# Reading a nanobody's interface with a nitroreductase, mutant by mutant

The starting design was a 119-residue nanobody (VHH) modelled against a nitroreductase family deazaflavin-dependent oxidoreductase from Micromonosporaceae. Every structure here is a prediction, and every verdict on binding was computed from those structures, not measured.

Target sequence: MPIRRFVEYLGHQGWFARMNRSVLPPLDKAMTKVTGGRLIALGIVPALMLTTTGKKSGLPRNQPLAYIPDGENMVLIGSNWGGKKHPGWSYNLIANPKATARVKGKTYPVTARLLEGAERAEKWQKALAIWPAYATYQKRCAPRQIRLFLLTKD

Starting nanobody: QVQLQESGGGLVQAGGSLRLSCAASGSISGIYNMGWYRQAPGKLRELVAAIFSSGITYYADSVKGRFTISRDNAKNTVYLQMNSLKAEDTAVYYCNAVQYVNDDFNLYWGQGTQVTVSS

Structure prediction before any mutation:
């Protein structure tokens, strides 16, 4: 079905495309011996389709999100590009941590856990190493602390 | 798989300069950024500067205008030129490399080099 495949394509392209254009240049020009002939930094942050239960409505809410791989798990970062409010999906996950994630064409039931303390700090450091602009987003949205969630497959 | 060799730390008077170097070796294909972090005693490690494979750079606000990150692709080496040093810059400085392969991110860290700024 073309529409379903088009929606899956958009899920892979949405958040990544905006992020790459603002921070990362086209990488086709960076292919060198040093990089082994293929520079994979385009598409650096993979995307998933997250389905949460709406906090107010109780209805399914779908959103494409970038995630950071963490072994078999996935880390979601509620940066909202530095906006003052937390993203709506983060409130949904706090209210109901059961969700589904469609990753690379497969759908998984997942449980989300809000990260705090040292565990959050560790995952935040990895996120900053991958995408330093998160520091700018955190400064922009202060005093709110950007929420990090660990998604585990059920 | 990626080894990072840091050099150039030391003791310097406030207002002085130092240049840190970090040479990458091993399986360096897929490195998409390298950078410098620092950690003072009793503090969390903080990002100082990063350079992407494209040449785009990022700086912490505390070092903008004083520090410059650069890269020599022929030597697989990243540099941090630190000018107008302050006592607050005293820390262990760590080189970092981020590699993206097989849909995952691998982080590599150097051993750290001490920078001490005396008044």
């Amino acid at each position: 079905m073309p529409i379903r495949r088009f929606v899956e394509y958009l899920g892979h392209q949405g958040w990544f495309a905006r992020m790459n254009r603002s921070v990362l240049p086209p990488l086709d020009k960076a292919m060198t011996k040093v990089t082994g002939g293929r520079l994979i930094a385009l598409g650096i942050v993979p995307a998933l389709m997250l389905t949460t239960t709406g906090k107010k409505s109780g209805l399914p809410r779908n959103q494409p999100l970038a995630y950071i791989p963490d072994g078999e798990n996935m880390v979601l970062i509620g940066s909202n590009w530095g906006g003052k409010k937390h993203p709506g999906w983060s409130y949904n996950l706090i209210a109901n941590p059961k969700a589904t994630a469609r990753v690379k064409g497969k759908t998984y039931p997942v449980t989300a856990r809000l990260l705090e303390g040292a565990e959050r700090a560790e995952k935040w450091q990895k996120a900053l190493a991958i995408w330093p602009a998160y520091a700018t987003y955190q400064k922009r949205c202060a005093p709110r602390q950007i929420r990090l969630f660990l998604l585990t497959k059920d | 798989q990626v080894q990072l060799q840091e050099s150039g730390g030391g003791l310097v008077q406030a207002g002085g300069s130092l240049r840190l170097s970090c040479a990458a070796s091993g399986s360096i294909s897929g490195i998409y950024n390298m950078g410098w972090y620092r950690q003072a005693p009793g503090k969390l490690r903080e990002l100082v500067a990063a350079i992407f494979s494209s040449g785009i750079t990022y700086y912490a606000d505390s070092v903008k205008g004083r520090f410059t990150i650069s890269r020599d692709n022929a030597k697989n080496t990243v540099y941090l030129q630190m000018n107008s040093l302050k006592a607050e810059d005293t820390a262990v400085y760590y080189c970092n490399a981020v590699q993206y392969v097989n849909d995952d991110f691998n982080l590599y860290w150097g051993q750290g080099t001490q920078v001490t700024v005396s008044s």

Numbering runs sequentially along each chain, not by an antibody scheme.

The nanobody sat across the target's largely helical stretch from Lys126 to Ala133. Its Tyr32, Asn33 and Tyr37 hydrogen-bonded to the backbone there. CDR2 lay against target Leu24, Pro25 and Pro132, while CDR3 covered target Pro69, Ala129 and Ile130. Nanobody Asp61 and Asp103 formed salt bridges with target Lys139 and Lys104, respectively.

## CDR2 and target Pro132

With I31T+F52L+Y58L+Y100R, computed binding went down sharply, and the model found no reliable pose. Ile31 and Tyr100 had contributed little contact, but CDR2's Phe52 and Tyr58 both rested on target Pro132. Aromatic rings stack well on proline, so their loss is a plausible cause.

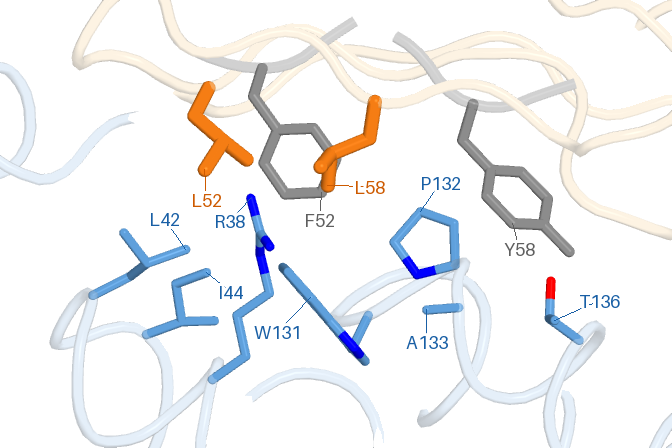
Y58L and F52L near target Trp131, Pro132 and Ala133, with old side chains gray, new ones orange and target residues blue. The close-ups each come from a single predicted structure, whose polar contacts are dashed; a bond that most other predictions lack is treated as absent in the text.

S29Q+S53R+Y58K+L107P was also far less likely to bind, by the model, and its placement was uncertain. Neither serine had a steady contact. Lysine brought charge to Tyr58's mostly nonpolar site, and proline may have distorted CDR3 where Leu107 met target Lys126 and Ala129.

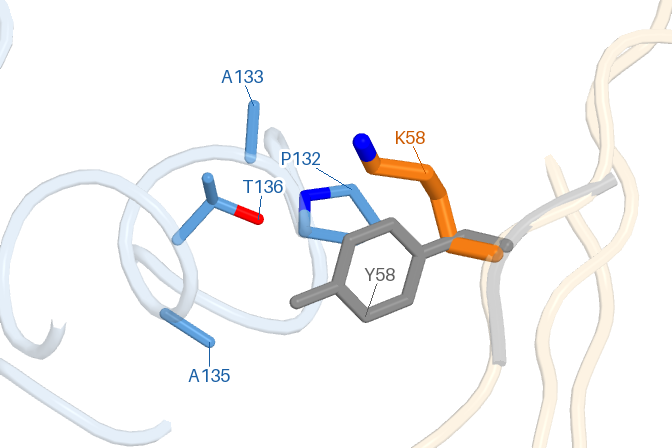
Y58K beside target Pro132, Ala133 and Thr136.

## CDR1, CDR3 and target Ile130

S29P+Y32L outperformed the starting design in silico and became the parent, the design on which further substitutions were made. Position 29 stayed off the target. Tyr32 had packed on target Ile130 and bonded to its backbone, whereas Leu32 only grazed target Ile44. The pose shifted, letting nanobody Asn33 bond to that Ile130 backbone and Phe105 reach target Val45, which may have outweighed the loss.

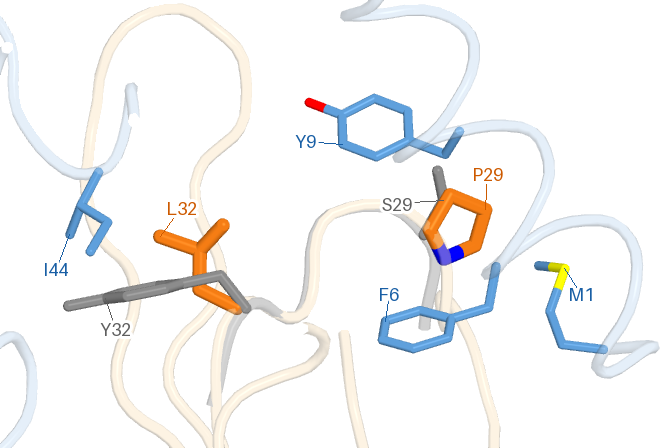
Y32L and S29P, drawn with target Phe6, Tyr9 and Ile44.

The predicted effect of N33V+F105Y was strongly negative, leaving no dependable complex. Valine's side chain cannot reproduce Asn33's hydrogen bonds to the backbone of target Ala129 and Ile130. Tyrosine added a hydroxyl where CDR3's Phe105 sat among nonpolar target residues, including Val45, Ile68 and Pro69. Either could have been costly.

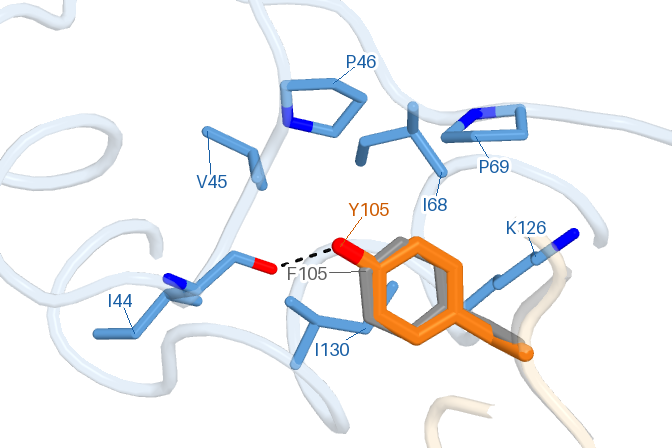
F105Y among target Val45, Ile68, Pro69 and Ile130.

G30Y+Y58L+V98M+F105V underperformed the parent by a wide margin in silico, with no settled pose. Gly30 had made no steady contact. The other substitutions removed a ring from target Pro132, lengthened the side chain over target Ala129 and Ile130, and shrank the broadly packed Phe105.

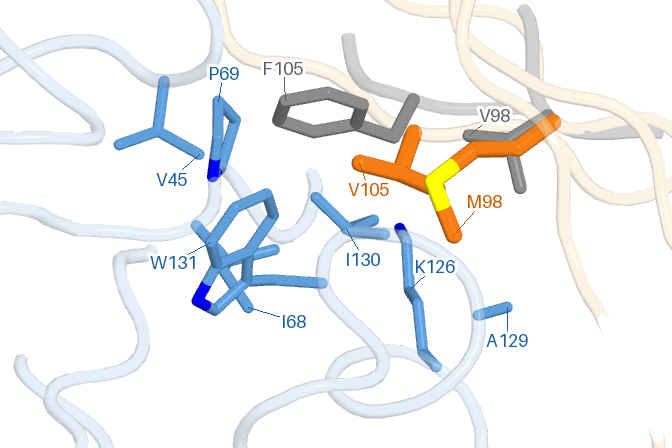
F105V and V98M near target Val45, Pro69, Ala129 and Ile130.

## The target's Lys126–Ala133 stretch and Gly43 loop

Computed binding went up with Y58F+L107F, and this mutant became the parent. Tyr58 had been touching only target Pro132, but Phe58 also reached Trp131 and Ala133. Phe107 kept leucine's contacts with target Lys126 and Ala129 and added Ile130. As the pose moved, nanobody Leu32 and Phe52 settled onto target Ile44, while Tyr37 lost its hydrogen bond. Broader nonpolar packing probably paid for that loss.

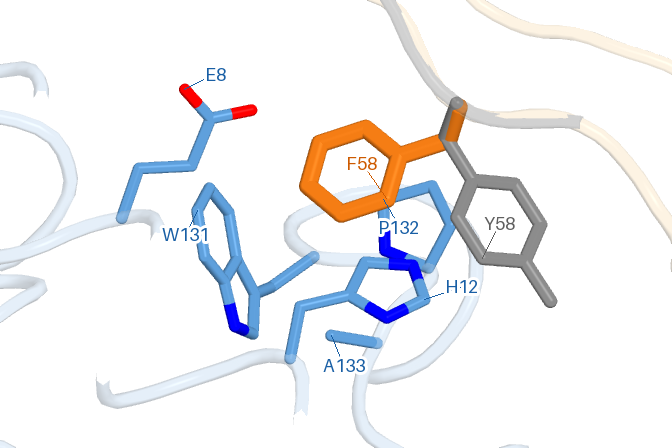
Y58F beside target Trp131, Pro132 and Ala133.

P29S+L32K+N96T+D104V was computed to be favorable, and all four substitutions were carried forward. In CDR1, Lys32 traded leucine's packing on target Ile44 for a hydrogen bond to the backbone of Gly43, a sensible partner for a long donor side chain. Position 29 remained out of contact, CDR3 positions 96 and 104 lost their faint contacts, and nanobody Tyr100 gained packing on target Pro69. No single substitution can take the credit.

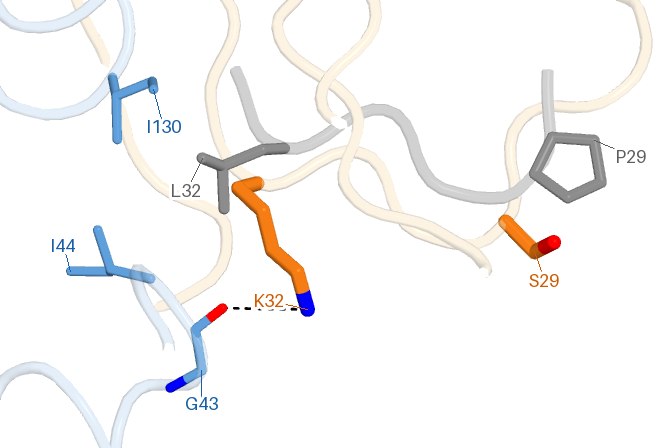
L32K and P29S, drawn with target Gly43, Ile44 and Ile130.

K32N+F52L+I56H+F58N sent computed binding steeply down, and the nanobody could not be placed with confidence. Asparagine may be too short to reach target Gly43. CDR2 also lost both phenylalanines on target Trp131 and Pro132, and a polar histidine replaced Ile56 against target Leu42.

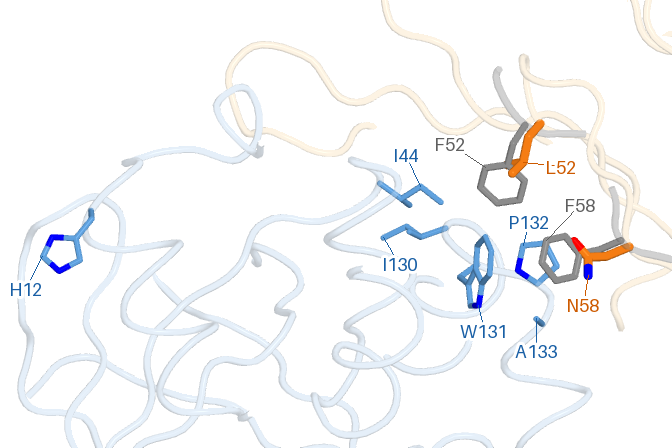
F52L and F58N near target Ile44, Trp131 and Pro132.

For N33D+F58V+D103Y+F107Q, the predicted effect was heavily negative, with no credible pose. Aspartate lacks Asn33's side-chain hydrogen-bond donor, and tyrosine cannot form Asp103's salt bridge. Both rings introduced by Y58F+L107F were gone too.

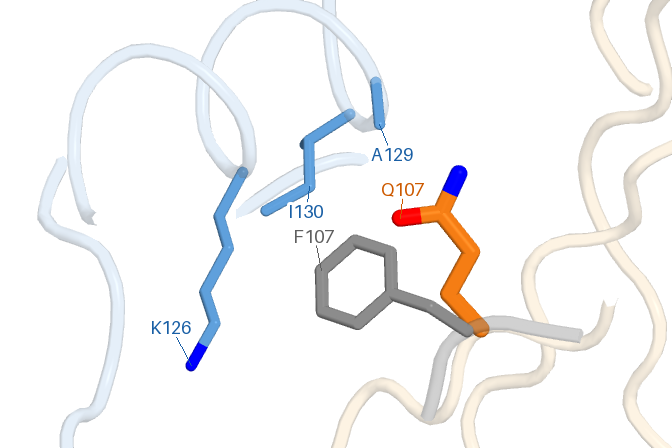
F107Q beside target Lys126, Ala129 and Ile130.

## Nanobody positions 58, 103 and 107

F58L+D103Y was much less likely to bind, by the model, and yielded no trustworthy pose. Leucine is nonpolar but lacks the flat face that Phe58 laid on target Trp131, Pro132 and Ala133. The salt bridge to target Lys104 was removed simultaneously, so the two costs cannot be separated.

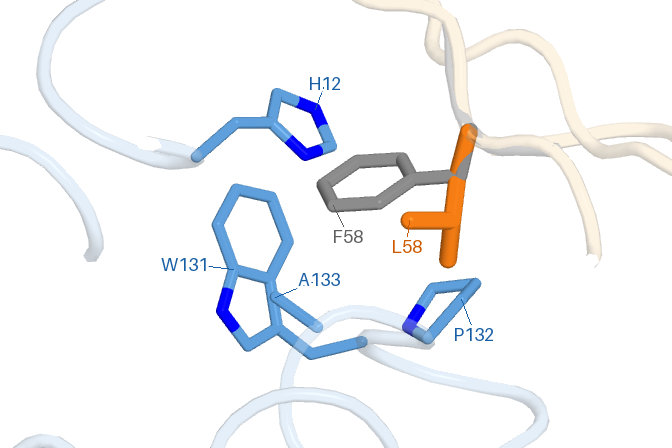
F58L beside target Trp131, Pro132 and Ala133.

F58Y+F107L, which restored the starting residues at both positions, underperformed in silico. The pose shifted: Tyr58 missed target Trp131, and Leu107 kept only target Ala129. A new salt bridge from nanobody Lys64 to target Asp28, plus Phe105 packing on target Pro46, evidently did not compensate.

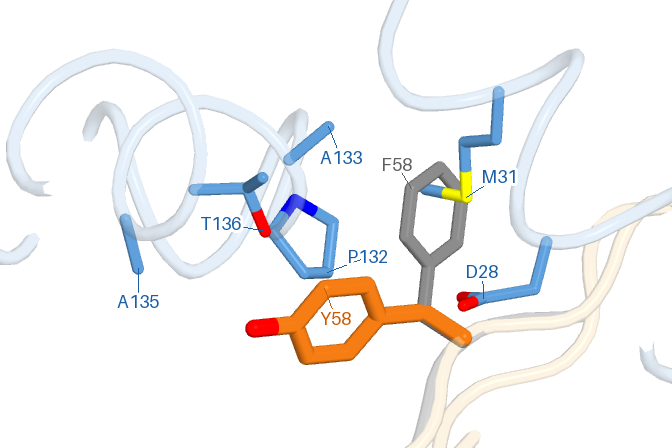
F58Y near target Pro132, Ala133 and Thr136.

Computed binding also fell with D103N+F107L. Neutral Asn103 lost the salt bridge to target Lys104 and rested on target Pro69, while Leu107 no longer reached target Ile130. Nanobody Phe105 gained a backbone hydrogen bond to target Lys126, apparently worth less than the lost charge pair and packing.

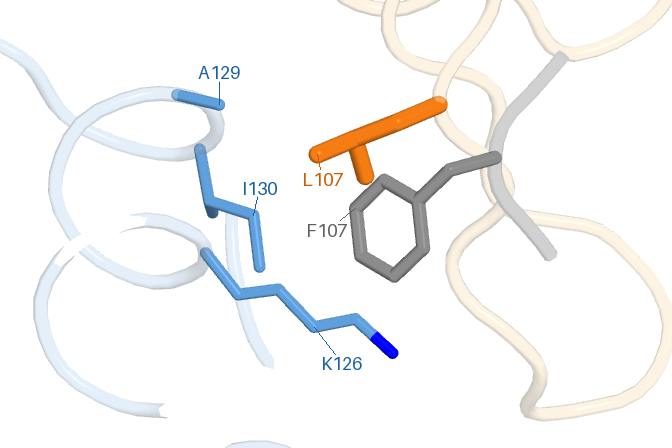
F107L beside target Lys126, Ala129 and Ile130.

## The CDR2 rings and the target's nonpolar surface

F52L+F58H was computed to be very unfavorable. Leu52 still touched target Ile44 and Trp131 but lost Pro132, whereas His58 kept target Pro132 and Ala133 but lost Trp131. The parent's phenylalanines had each touched both Trp131 and Pro132, suggesting that this overlapping coverage matters.

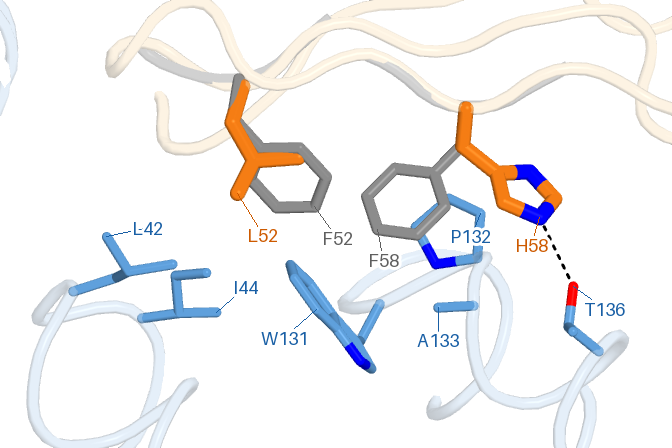
F58H and F52L near target Ile44, Trp131, Pro132 and Ala133.

In CDR3, V98Y+F105L cut computed binding drastically, and no clear pose emerged. Tyrosine may be too bulky for Val98's place on target Ala129 and Ile130. Leucine may be too small to span target Val45, Ile68, Pro69 and Ile130 as Phe105 did.

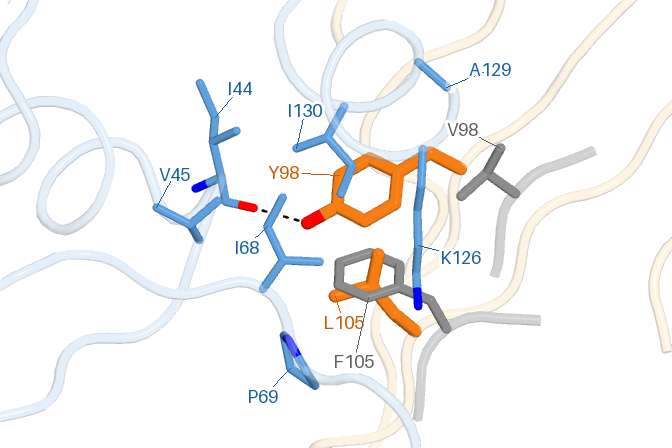
F105L and V98Y near target Val45, Ile68, Ala129 and Ile130.

N33D+A50I fell far behind the parent in silico, its position on the target unresolved. Asp33 would probably put a negative charge beside the backbone carbonyls of target Ala129 and Ile130. Isoleucine might also crowd target Pro132, which CDR2's Ala50 only brushed.

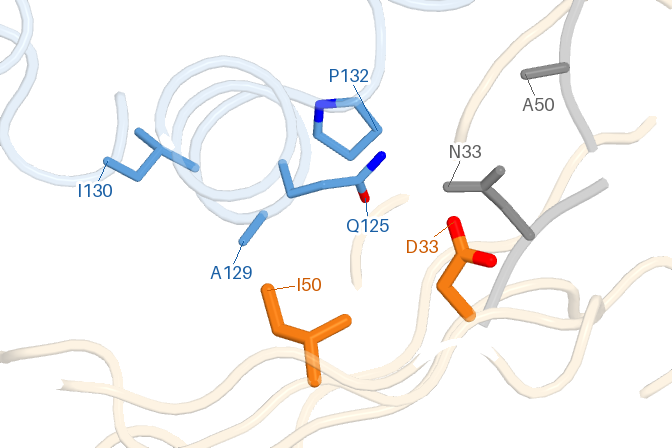
N33D and A50I near target Ala129, Ile130 and Pro132.

F52N+F58L had a large negative predicted effect and gave no convincing complex. Both CDR2 rings left target Trp131 and Pro132, one replaced by a small polar group. This fit the other mutants lacking both rings.

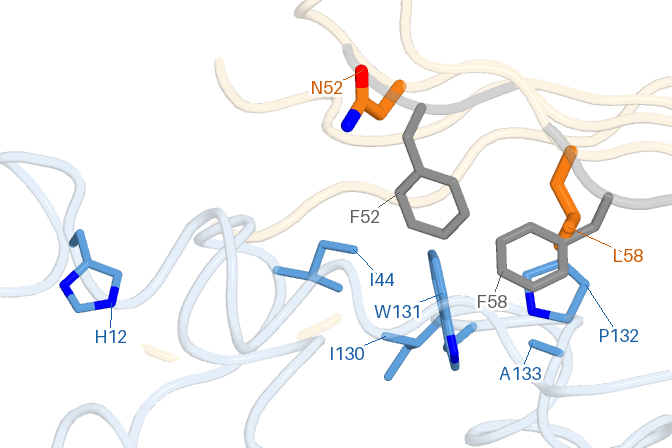
F58L and F52N near target Ile44, Trp131 and Pro132.

## The edge at target Lys104

T57Y+D103M was less likely to bind, by the model. CDR2's Thr57 had no steady contact, and Tyr57 merely skimmed target Met19. Met103 packed on target Lys104 but could not pair with its charge. The pose shifted and nanobody Ile56 reached target Trp131, which seemingly did not make up for the salt bridge.

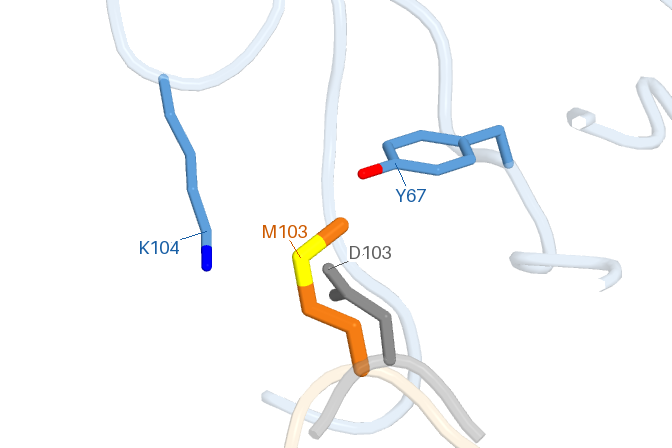
D103M beside target Tyr67 and Lys104.

## What this target asks of a binder

The best design was the parent produced by P29S+L32K+N96T+D104V. It differed from the start by Y32K+Y58F+N96T+D104V+L107F, had a confidently predicted interface, and was far more likely to bind, by the model.

Its sequence: QVQLQESGGGLVQAGGSLRLSCAASGSISGIKNMGWYRQAPGKLRELVAAIFSSGITFYADSVKGRFTISRDNAKNTVYLQMNSLKAEDTAVYYCTAVQYVNDVFNFYWGQGTQVTVSS

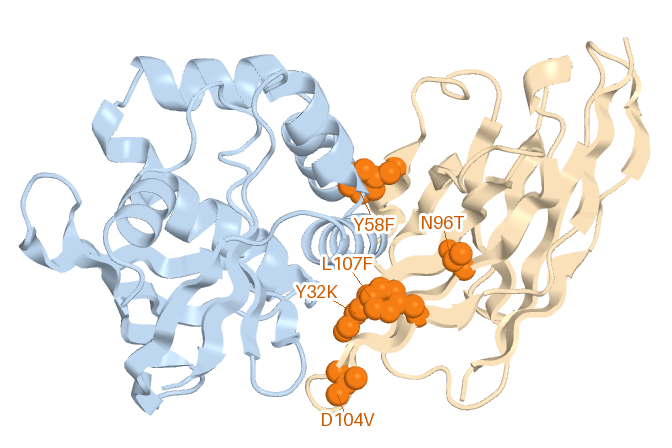
The final complex, with the target pale blue, the nanobody pale orange and side chains that differ from the start as orange spheres.

Substitutions always came in groups, so preferences at single positions are inferences. The predictions favor four nanobody phenylalanines on largely nonpolar target surface: Phe52 and Phe58 over Trp131 and Pro132, Phe105 among Val45, Ile68, Pro69 and Ile130, and Phe107 along Lys126, Ala129 and Ile130. Compact Val98 and nonpolar Ile56 complete the nanobody's packing.

Among polar contacts, they favor a neutral donor, Asn33, facing the target's Ala129–Ile130 backbone, and an acid, Asp103, opposite target Lys104. Nanobody Lys32 suits the backbone of target Gly43, though that position also tolerated leucine. The salt bridge from nanobody Asp61 to target Lys139 was never tested.

The predictions argue against smaller or more polar replacements for the four rings, added bulk at position 98, loss of the donor at 33, and loss of the charge at 103.